# Shaping a minibinder against an Actinomycetes NAD-binding protein

The target was an NAD-binding protein from an Actinomycetes bacterium: MVHMGDLGSGLIAKLARNVVQYGSWLAAFEGQRIAEAAGIELSKLAAVIRASDAKIGGASTLMFRPTVAPMGPDDHEGLVGAMRAAAELAQKDLATALQTAAQLGLELPGALVTQKYCDSIFGVGEVL

The starting design was a 63-residue minibinder: SLIEELENVPIDDEISKKARRNAIKFVREYFKKYGENQEDPVLVSFVKLMKGPIKSHYELLQQ

Modelled complex:
């Protein structure tokens, strides 16, 4: 008889990790599509991304809060303000990326979803 | 230091300046409450996260 405790939690953690992995690969693929359509060598883009990851980390840098629930009045005002500004910057950057992609004849469905949910991603939106 | 890392991000727009000020405020008050651990994984992760949106990526292309 198999207990659902630690075994079930281990499976869920693996699934969560896989969601992060495959989601990040969609983002990498869409970045490659923009670069290729613009005539940028993909090896050069890869070098830029590897250097960025080495300096400032990747997807796991988001994972510093103990909950994904939106921040509220009990959260530090500096943290809330920083994350709200970061979400605004991300939305601006993604809007520019999506406009550029459209001019190159590309649809970036991952970037579009990311732009839509930026506030939630940064903890300054509504519960999904 | 984590605060110096935020202070040294090159910035040329008001939203990035606001993000930096708020991030430094948070880190300073975190240090007051929990002590100055420059390797605290919460703070290291937060500072790295903030450097993406408030830092110009052109520095990476010039390397």

The site was largely helical. One target stretch supplied I56, T61 and L62, and another ran from E77 to D93, including the small G78, G81, A82 and A86 and the larger, nonpolar L79, M83 and L89. Target F122 and the loop residues F64 and H76 also contributed. The binder met this surface with helices 2 and 3.

All structures and outcomes here were computed, and none was measured. Each variant was made from the running best, and every change names a binder residue.

## Helix 2 and the loop before it

The first variant was A23->G/F26->L. Binder A23 had grazed target G78 and A82, while binder F26 had rested against target H76, G78 and L79. Modeling suggested that the binder lost much of its affinity. No reliable pose emerged. Losing the aromatic ring or loosening the helix with glycine could each have been responsible.

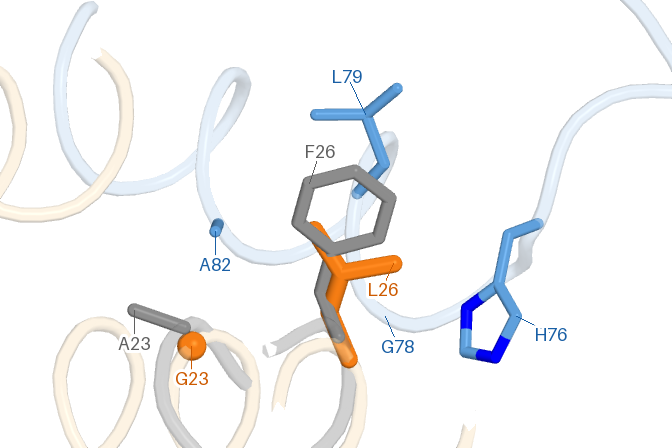
A23->G/F26->L beside target H76, G78, L79 and A82, with old side chains gray, new ones orange and target residues blue. The close-ups each come from a single predicted structure, whose polar contacts are dashed; the text counts only contacts that most of the models share.

D13->W/A23->W replaced a loop aspartate that had brushed target L89, along with the same alanine near target G78 and A82. In silico, the pair sharply lowered affinity. The binder could not be placed with confidence. Tryptophan may have been too large for position 23, though neither change was tested alone.

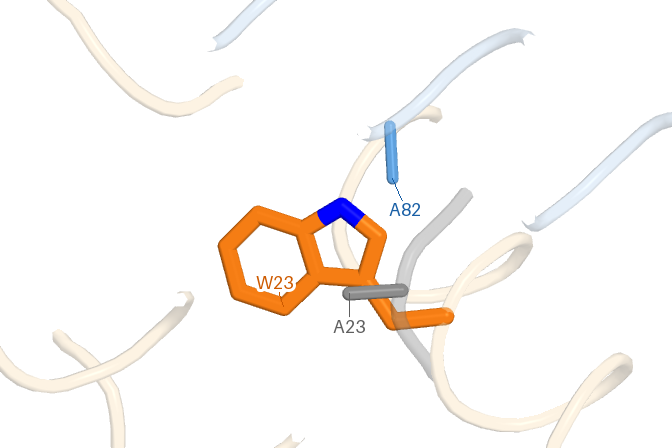
A23->W beside target A82.

## Helix 3 against target I56 and F64

K51->R altered a lysine that had lain against target I56. Relative to the running best, it was predicted to be detrimental to binding. Arginine only skimmed that isoleucine, suggesting that keeping the charge was not enough to keep the packing.

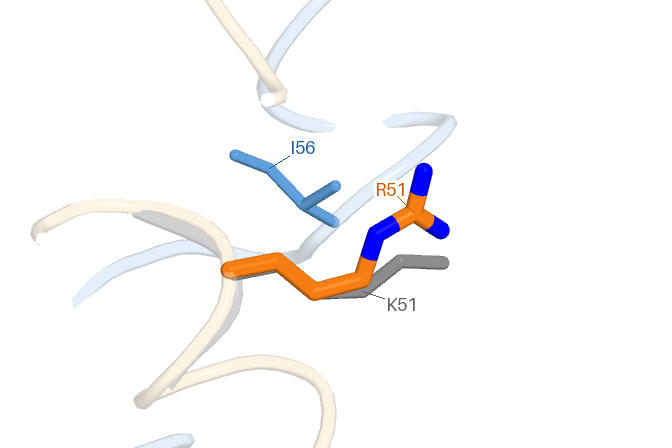
K51->R beside target I56.

F46->Y added a hydroxyl to a ring nestled among target F64, L79, A82 and M83. In this variant, predicted recognition of the target was far poorer than in the running best. No dependable pose was found. The nonpolar pocket probably offered the hydroxyl neither room nor a hydrogen-bond partner.

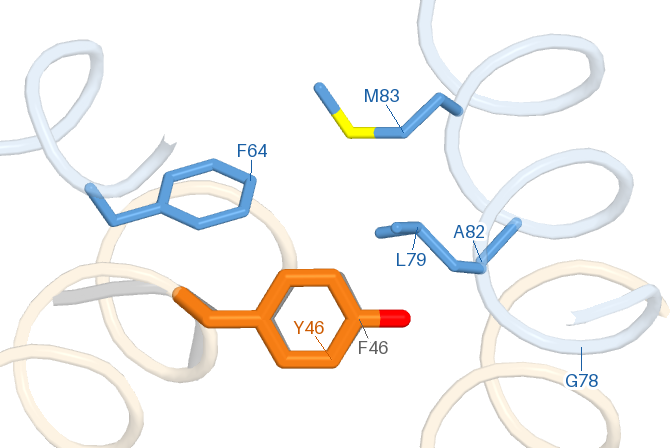
F46->Y among target F64, G78, L79, A82 and M83.

V42->M lengthened a side chain that had touched target F64. Modeling suggested that the binder retained about the same affinity. Methionine met the same ring, and binder K25 gained contact with target H76, apparently to little effect. Valine was kept.

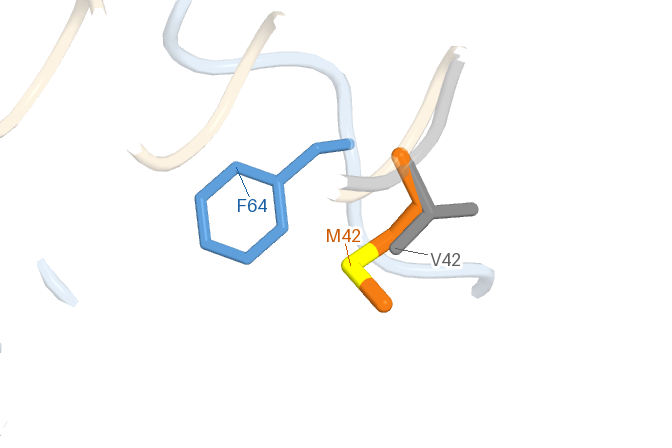
V42->M beside target F64.

F46->L put a smaller side chain in place of the ring that had contacted target F64, L79, A82 and M83. In silico, it lowered affinity. Leucine reached only target F64 and L79, and binder S45 lost its hydrogen bond to the backbone of target T61. The pocket was probably underfilled.

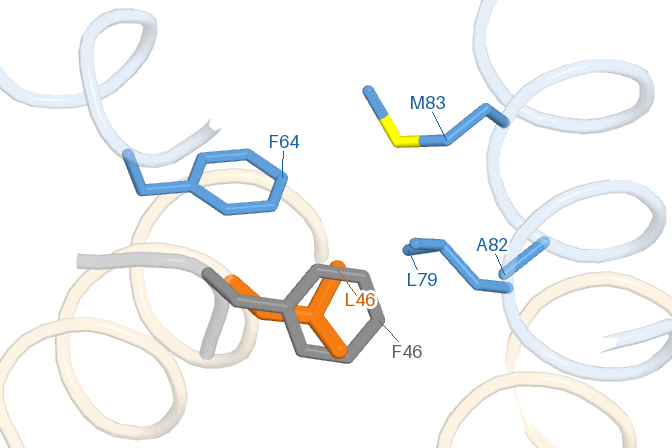
F46->L among target F64, L79, A82 and M83.

## Both helices along target H76 to D93

N22->I replaced a helix 2 asparagine that had lain over target G78, G81 and A82. It was predicted to be strongly detrimental to binding. The complex had no trustworthy pose. Glycines let a partner approach the target backbone closely, and a β-branched side chain may have fitted that tight space poorly.

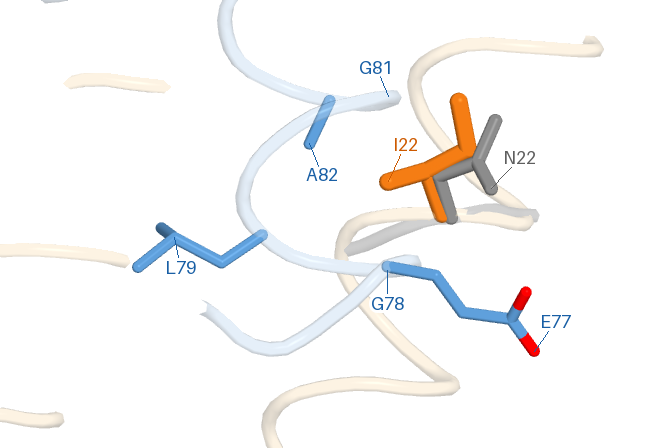
N22->I, laid onto the earlier design's pose, beside target E77, G78, L79, G81 and A82.

I54->N/L60->Y altered two helix 3 residues, the first barely reaching target L89 and the second lacking a steady partner. Computed recognition was poorer than in the running best. Binder N54 made no lasting contact, Y60 met target V48, and binder M50 lost target A86. The new contact may have come at the expense of central packing.

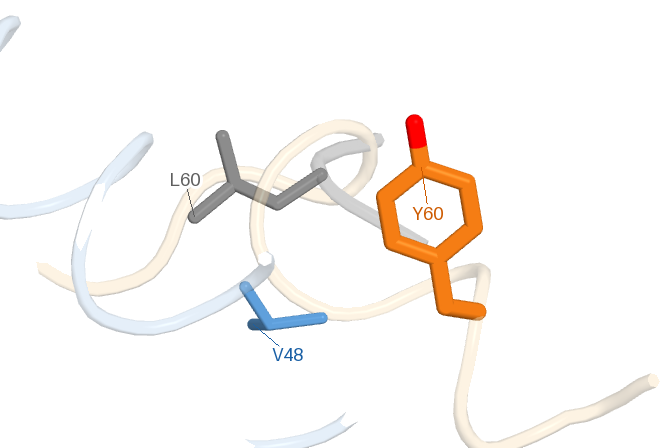
L60->Y beside target V48, with the old binder laid onto the new pose.

M50->Y replaced a methionine seated on target A82 and A86. Modeling suggested a large loss of affinity. No convincing pose remained, perhaps because a rigid ring could not fit where flexible methionine had lain against the two alanines.

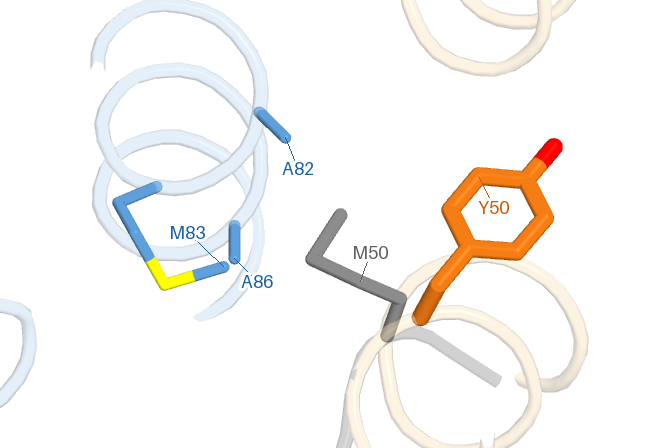
M50->Y beside target A82, M83 and A86.

E29->Y replaced a helix 2 glutamate that had both touched and hydrogen-bonded to target H76. In silico, it raised affinity, and this variant became the running best. Tyrosine kept the packing without the hydrogen bond. Binder K25 also reached target H76, while binder K51 left target I56. A broad aromatic face plausibly suited the histidine ring better than a carboxylate did.

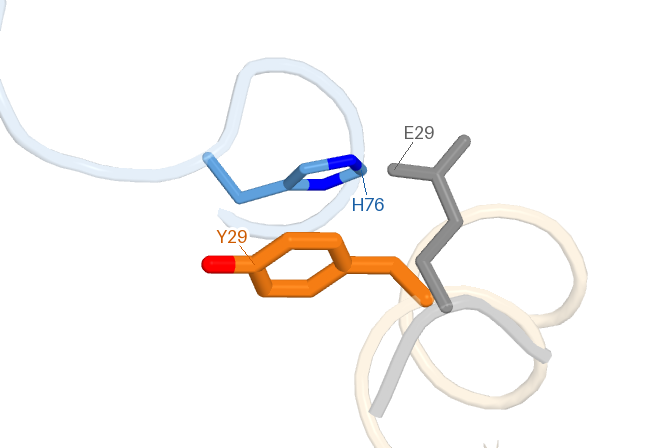
E29->Y beside target H76.

With Y29 carried forward, M50->F again replaced the methionine on target A82 and A86. It was predicted to be highly detrimental to binding. Phenylalanine found no stable contact, and the hydrogen bond from binder S45 to target T61 disappeared. Since both aromatic replacements fared badly, ring bulk was a likelier cause than tyrosine's hydroxyl.

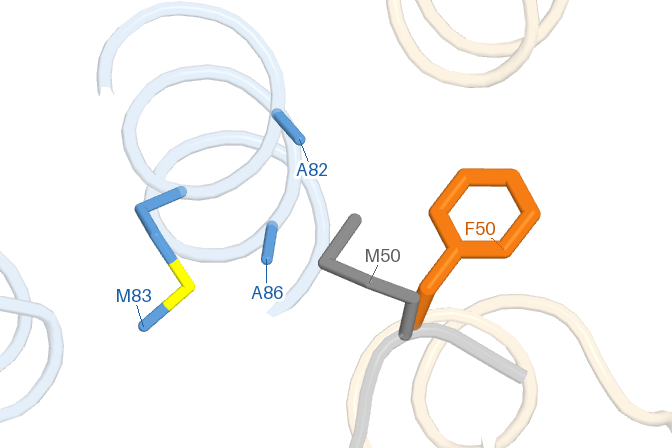
M50->F beside target A82, M83 and A86.

M50->F/H57->L repeated that change and also replaced a histidine that, in the running best, had touched target L89 and D93 and hydrogen-bonded to the latter. Modeled recognition was far poorer. Binder F50 again lacked a partner, L57 only brushed target V48, and binder K25 lost its salt bridge to target E77. Because M50->F was so damaging alone, the cost of losing the histidine remained unclear.

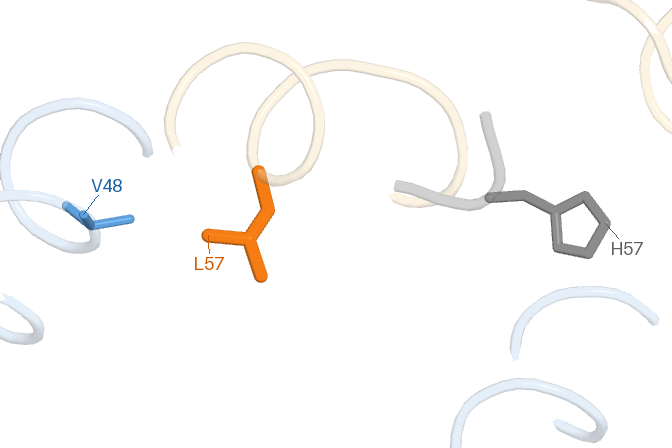
H57->L near target V48, with the old binder laid onto the new pose.

S16->D/A19->S altered two small helix 2 residues. The serine had lightly touched target L89, and the alanine target A82 and A85. Modeling suggested that affinity fell steeply. Binder D16 had no steady partner, S19 kept only light contact, and nearby I15 came away from target A85, E88 and L89. Added polarity may have unsettled this mostly nonpolar patch, though neither change could be singled out.

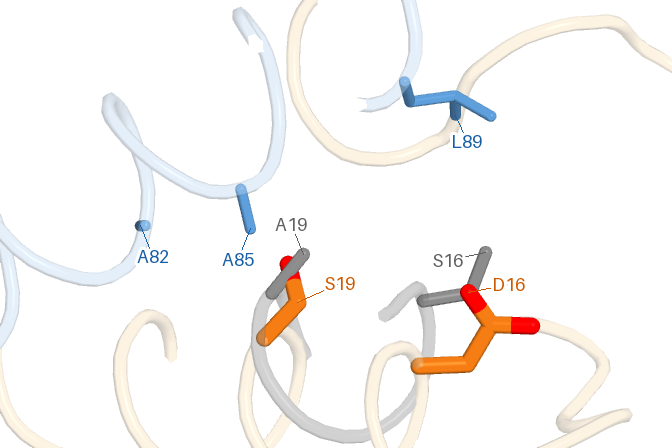
S16->D/A19->S beside target A82, A85 and L89.

## The nonpolar center and its rim

K48->R exchanged a helix 3 lysine that had lain along target I56 and T61. In silico, affinity was essentially unaltered, and lysine stayed. Arginine kept both contacts, suggesting that either long, positive side chain could serve.

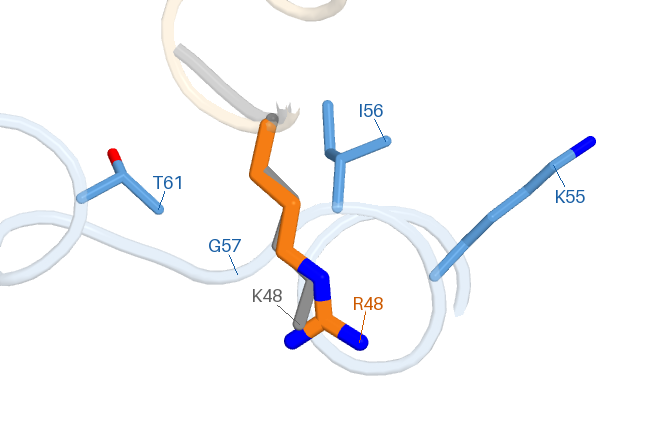
K48->R beside target K55, I56, G57 and T61.

K25->E/P53->I changed both helices. The lysine had touched target H76 and formed a salt bridge with target E77, while the proline had rested on target L89. The pair was predicted to be beneficial for binding, and both changes joined Y29 in the running best. Binder I53 spanned target A86, L89 and F122, and binder F46 picked up contact with target M83. Binder E25, however, sat near the like-charged target E77. Wider nonpolar packing and removal of a helical proline may have outweighed that repulsion, but no variant separated the two changes.

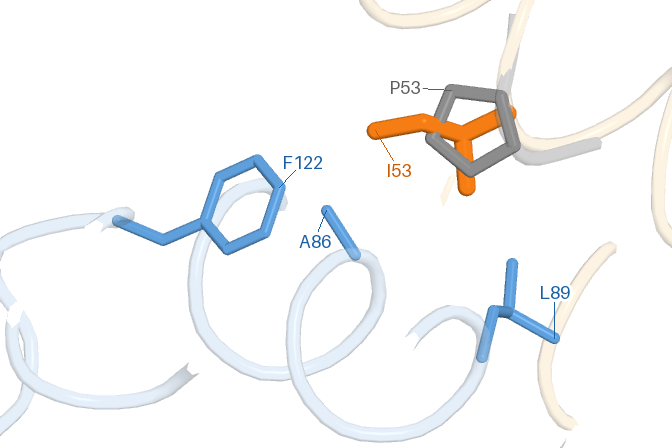
P53->I among target A86, L89 and F122.

K48->T shortened the side chain lying along target I56 and T61. Predicted recognition was poorer than in the running best. Threonine touched the same residues, so the contacts did not explain the loss. Given that arginine was tolerated, length, positive charge or helix propensity may have mattered.

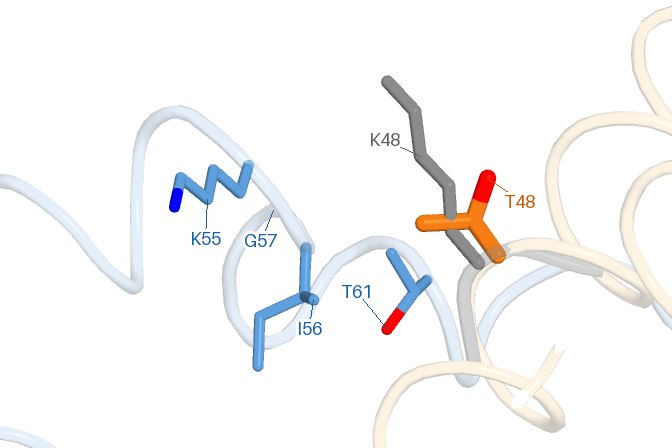
K48->T beside target K55, I56, G57 and T61.

F26->H/L49->I replaced the ring on target H76, G78 and L79 and a leucine surrounded by target T61, L62, F64, M83 and F122. Modeling suggested that the binder lost affinity. Binder H26 kept the ring's partners and added a hydrogen bond to target H76, but binder I49 held only target T61 and L62. Binder S45 also lost its hydrogen bond. Thinner packing at position 49 was a plausible cause, although it was not isolated.

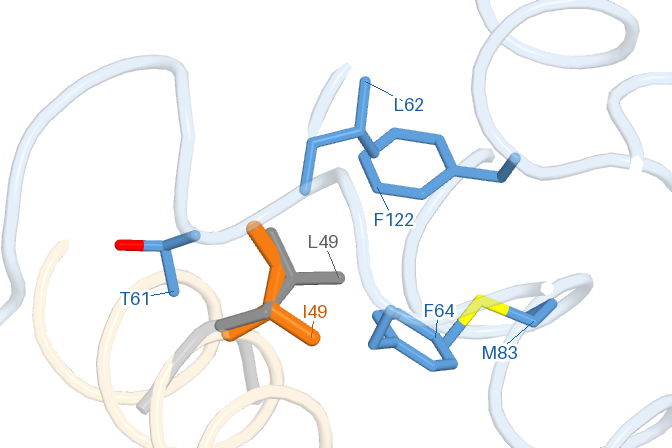
L49->I among target T61, L62, F64, M83 and F122.

Y29->N/F46->L removed two rings, one against target H76 and the other among target F64, L79, A82 and M83. In silico, the pair lowered affinity. Binder N29 still touched target H76, while binder L46 kept only target F64. F46->L had already been unfavorable alone, so the asparagine's share was uncertain.

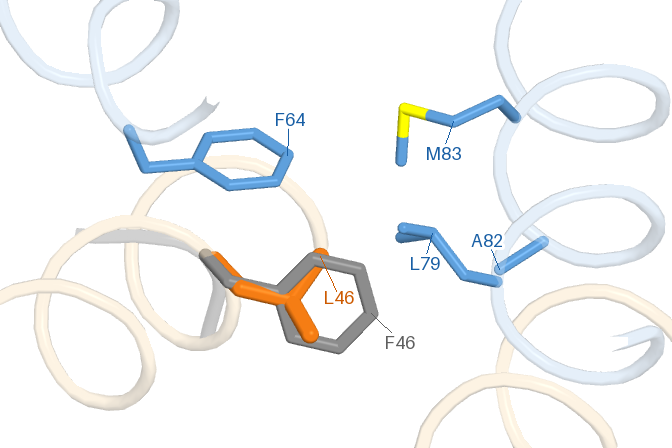
F46->L beside target F64, L79, A82 and M83.

## The whole interface

The best design overall carried K25->E/E29->Y/P53->I and was predicted to bind far better than the start, with a confidently modeled interface.

Its sequence was: SLIEELENVPIDDEISKKARRNAIEFVRYYFKKYGENQEDPVLVSFVKLMKGIIKSHYELLQQ

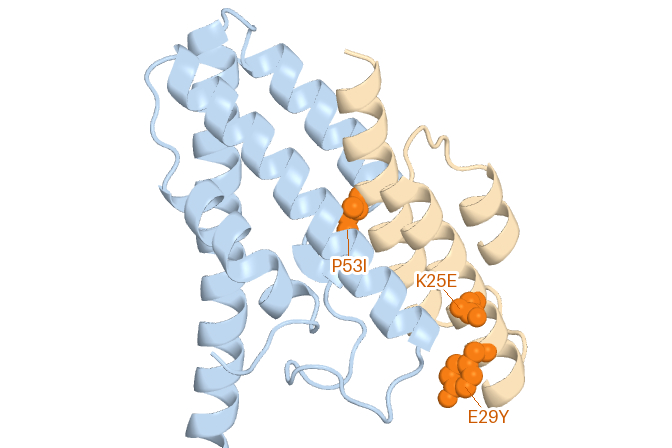
The final complex, with the target pale blue, the binder pale orange and the side chains that differ from the start as orange spheres.

The predictions favored a closely fitted nonpolar face on binder helix 3. This meant phenylalanine at 46 for the pocket of target F64, L79, A82 and M83, and flexible methionine at 50 over target A82 and A86. On the evidence of paired changes, it also meant leucine at 49 and isoleucine at 53, both reaching target F122. Around this center, position 48 suited lysine or arginine, position 42 accepted valine or methionine, and binder S45 and H57 supplied hydrogen bonds to target T61 and D93, respectively.

On binder helix 2, the predictions favored tyrosine at 29 against target H76 and asparagine at 22 over the target glycines, with binder I15 and F26 providing further packing. Glutamate at 25 was carried along without evidence that it helped by itself. The choices to avoid were aromatic rings at 50, tyrosine or leucine at 46, isoleucine at 22, threonine at 48 and arginine at 51. More tentatively, the paired variants argued against added polarity at 16 and 19 and against glycine or tryptophan at 23.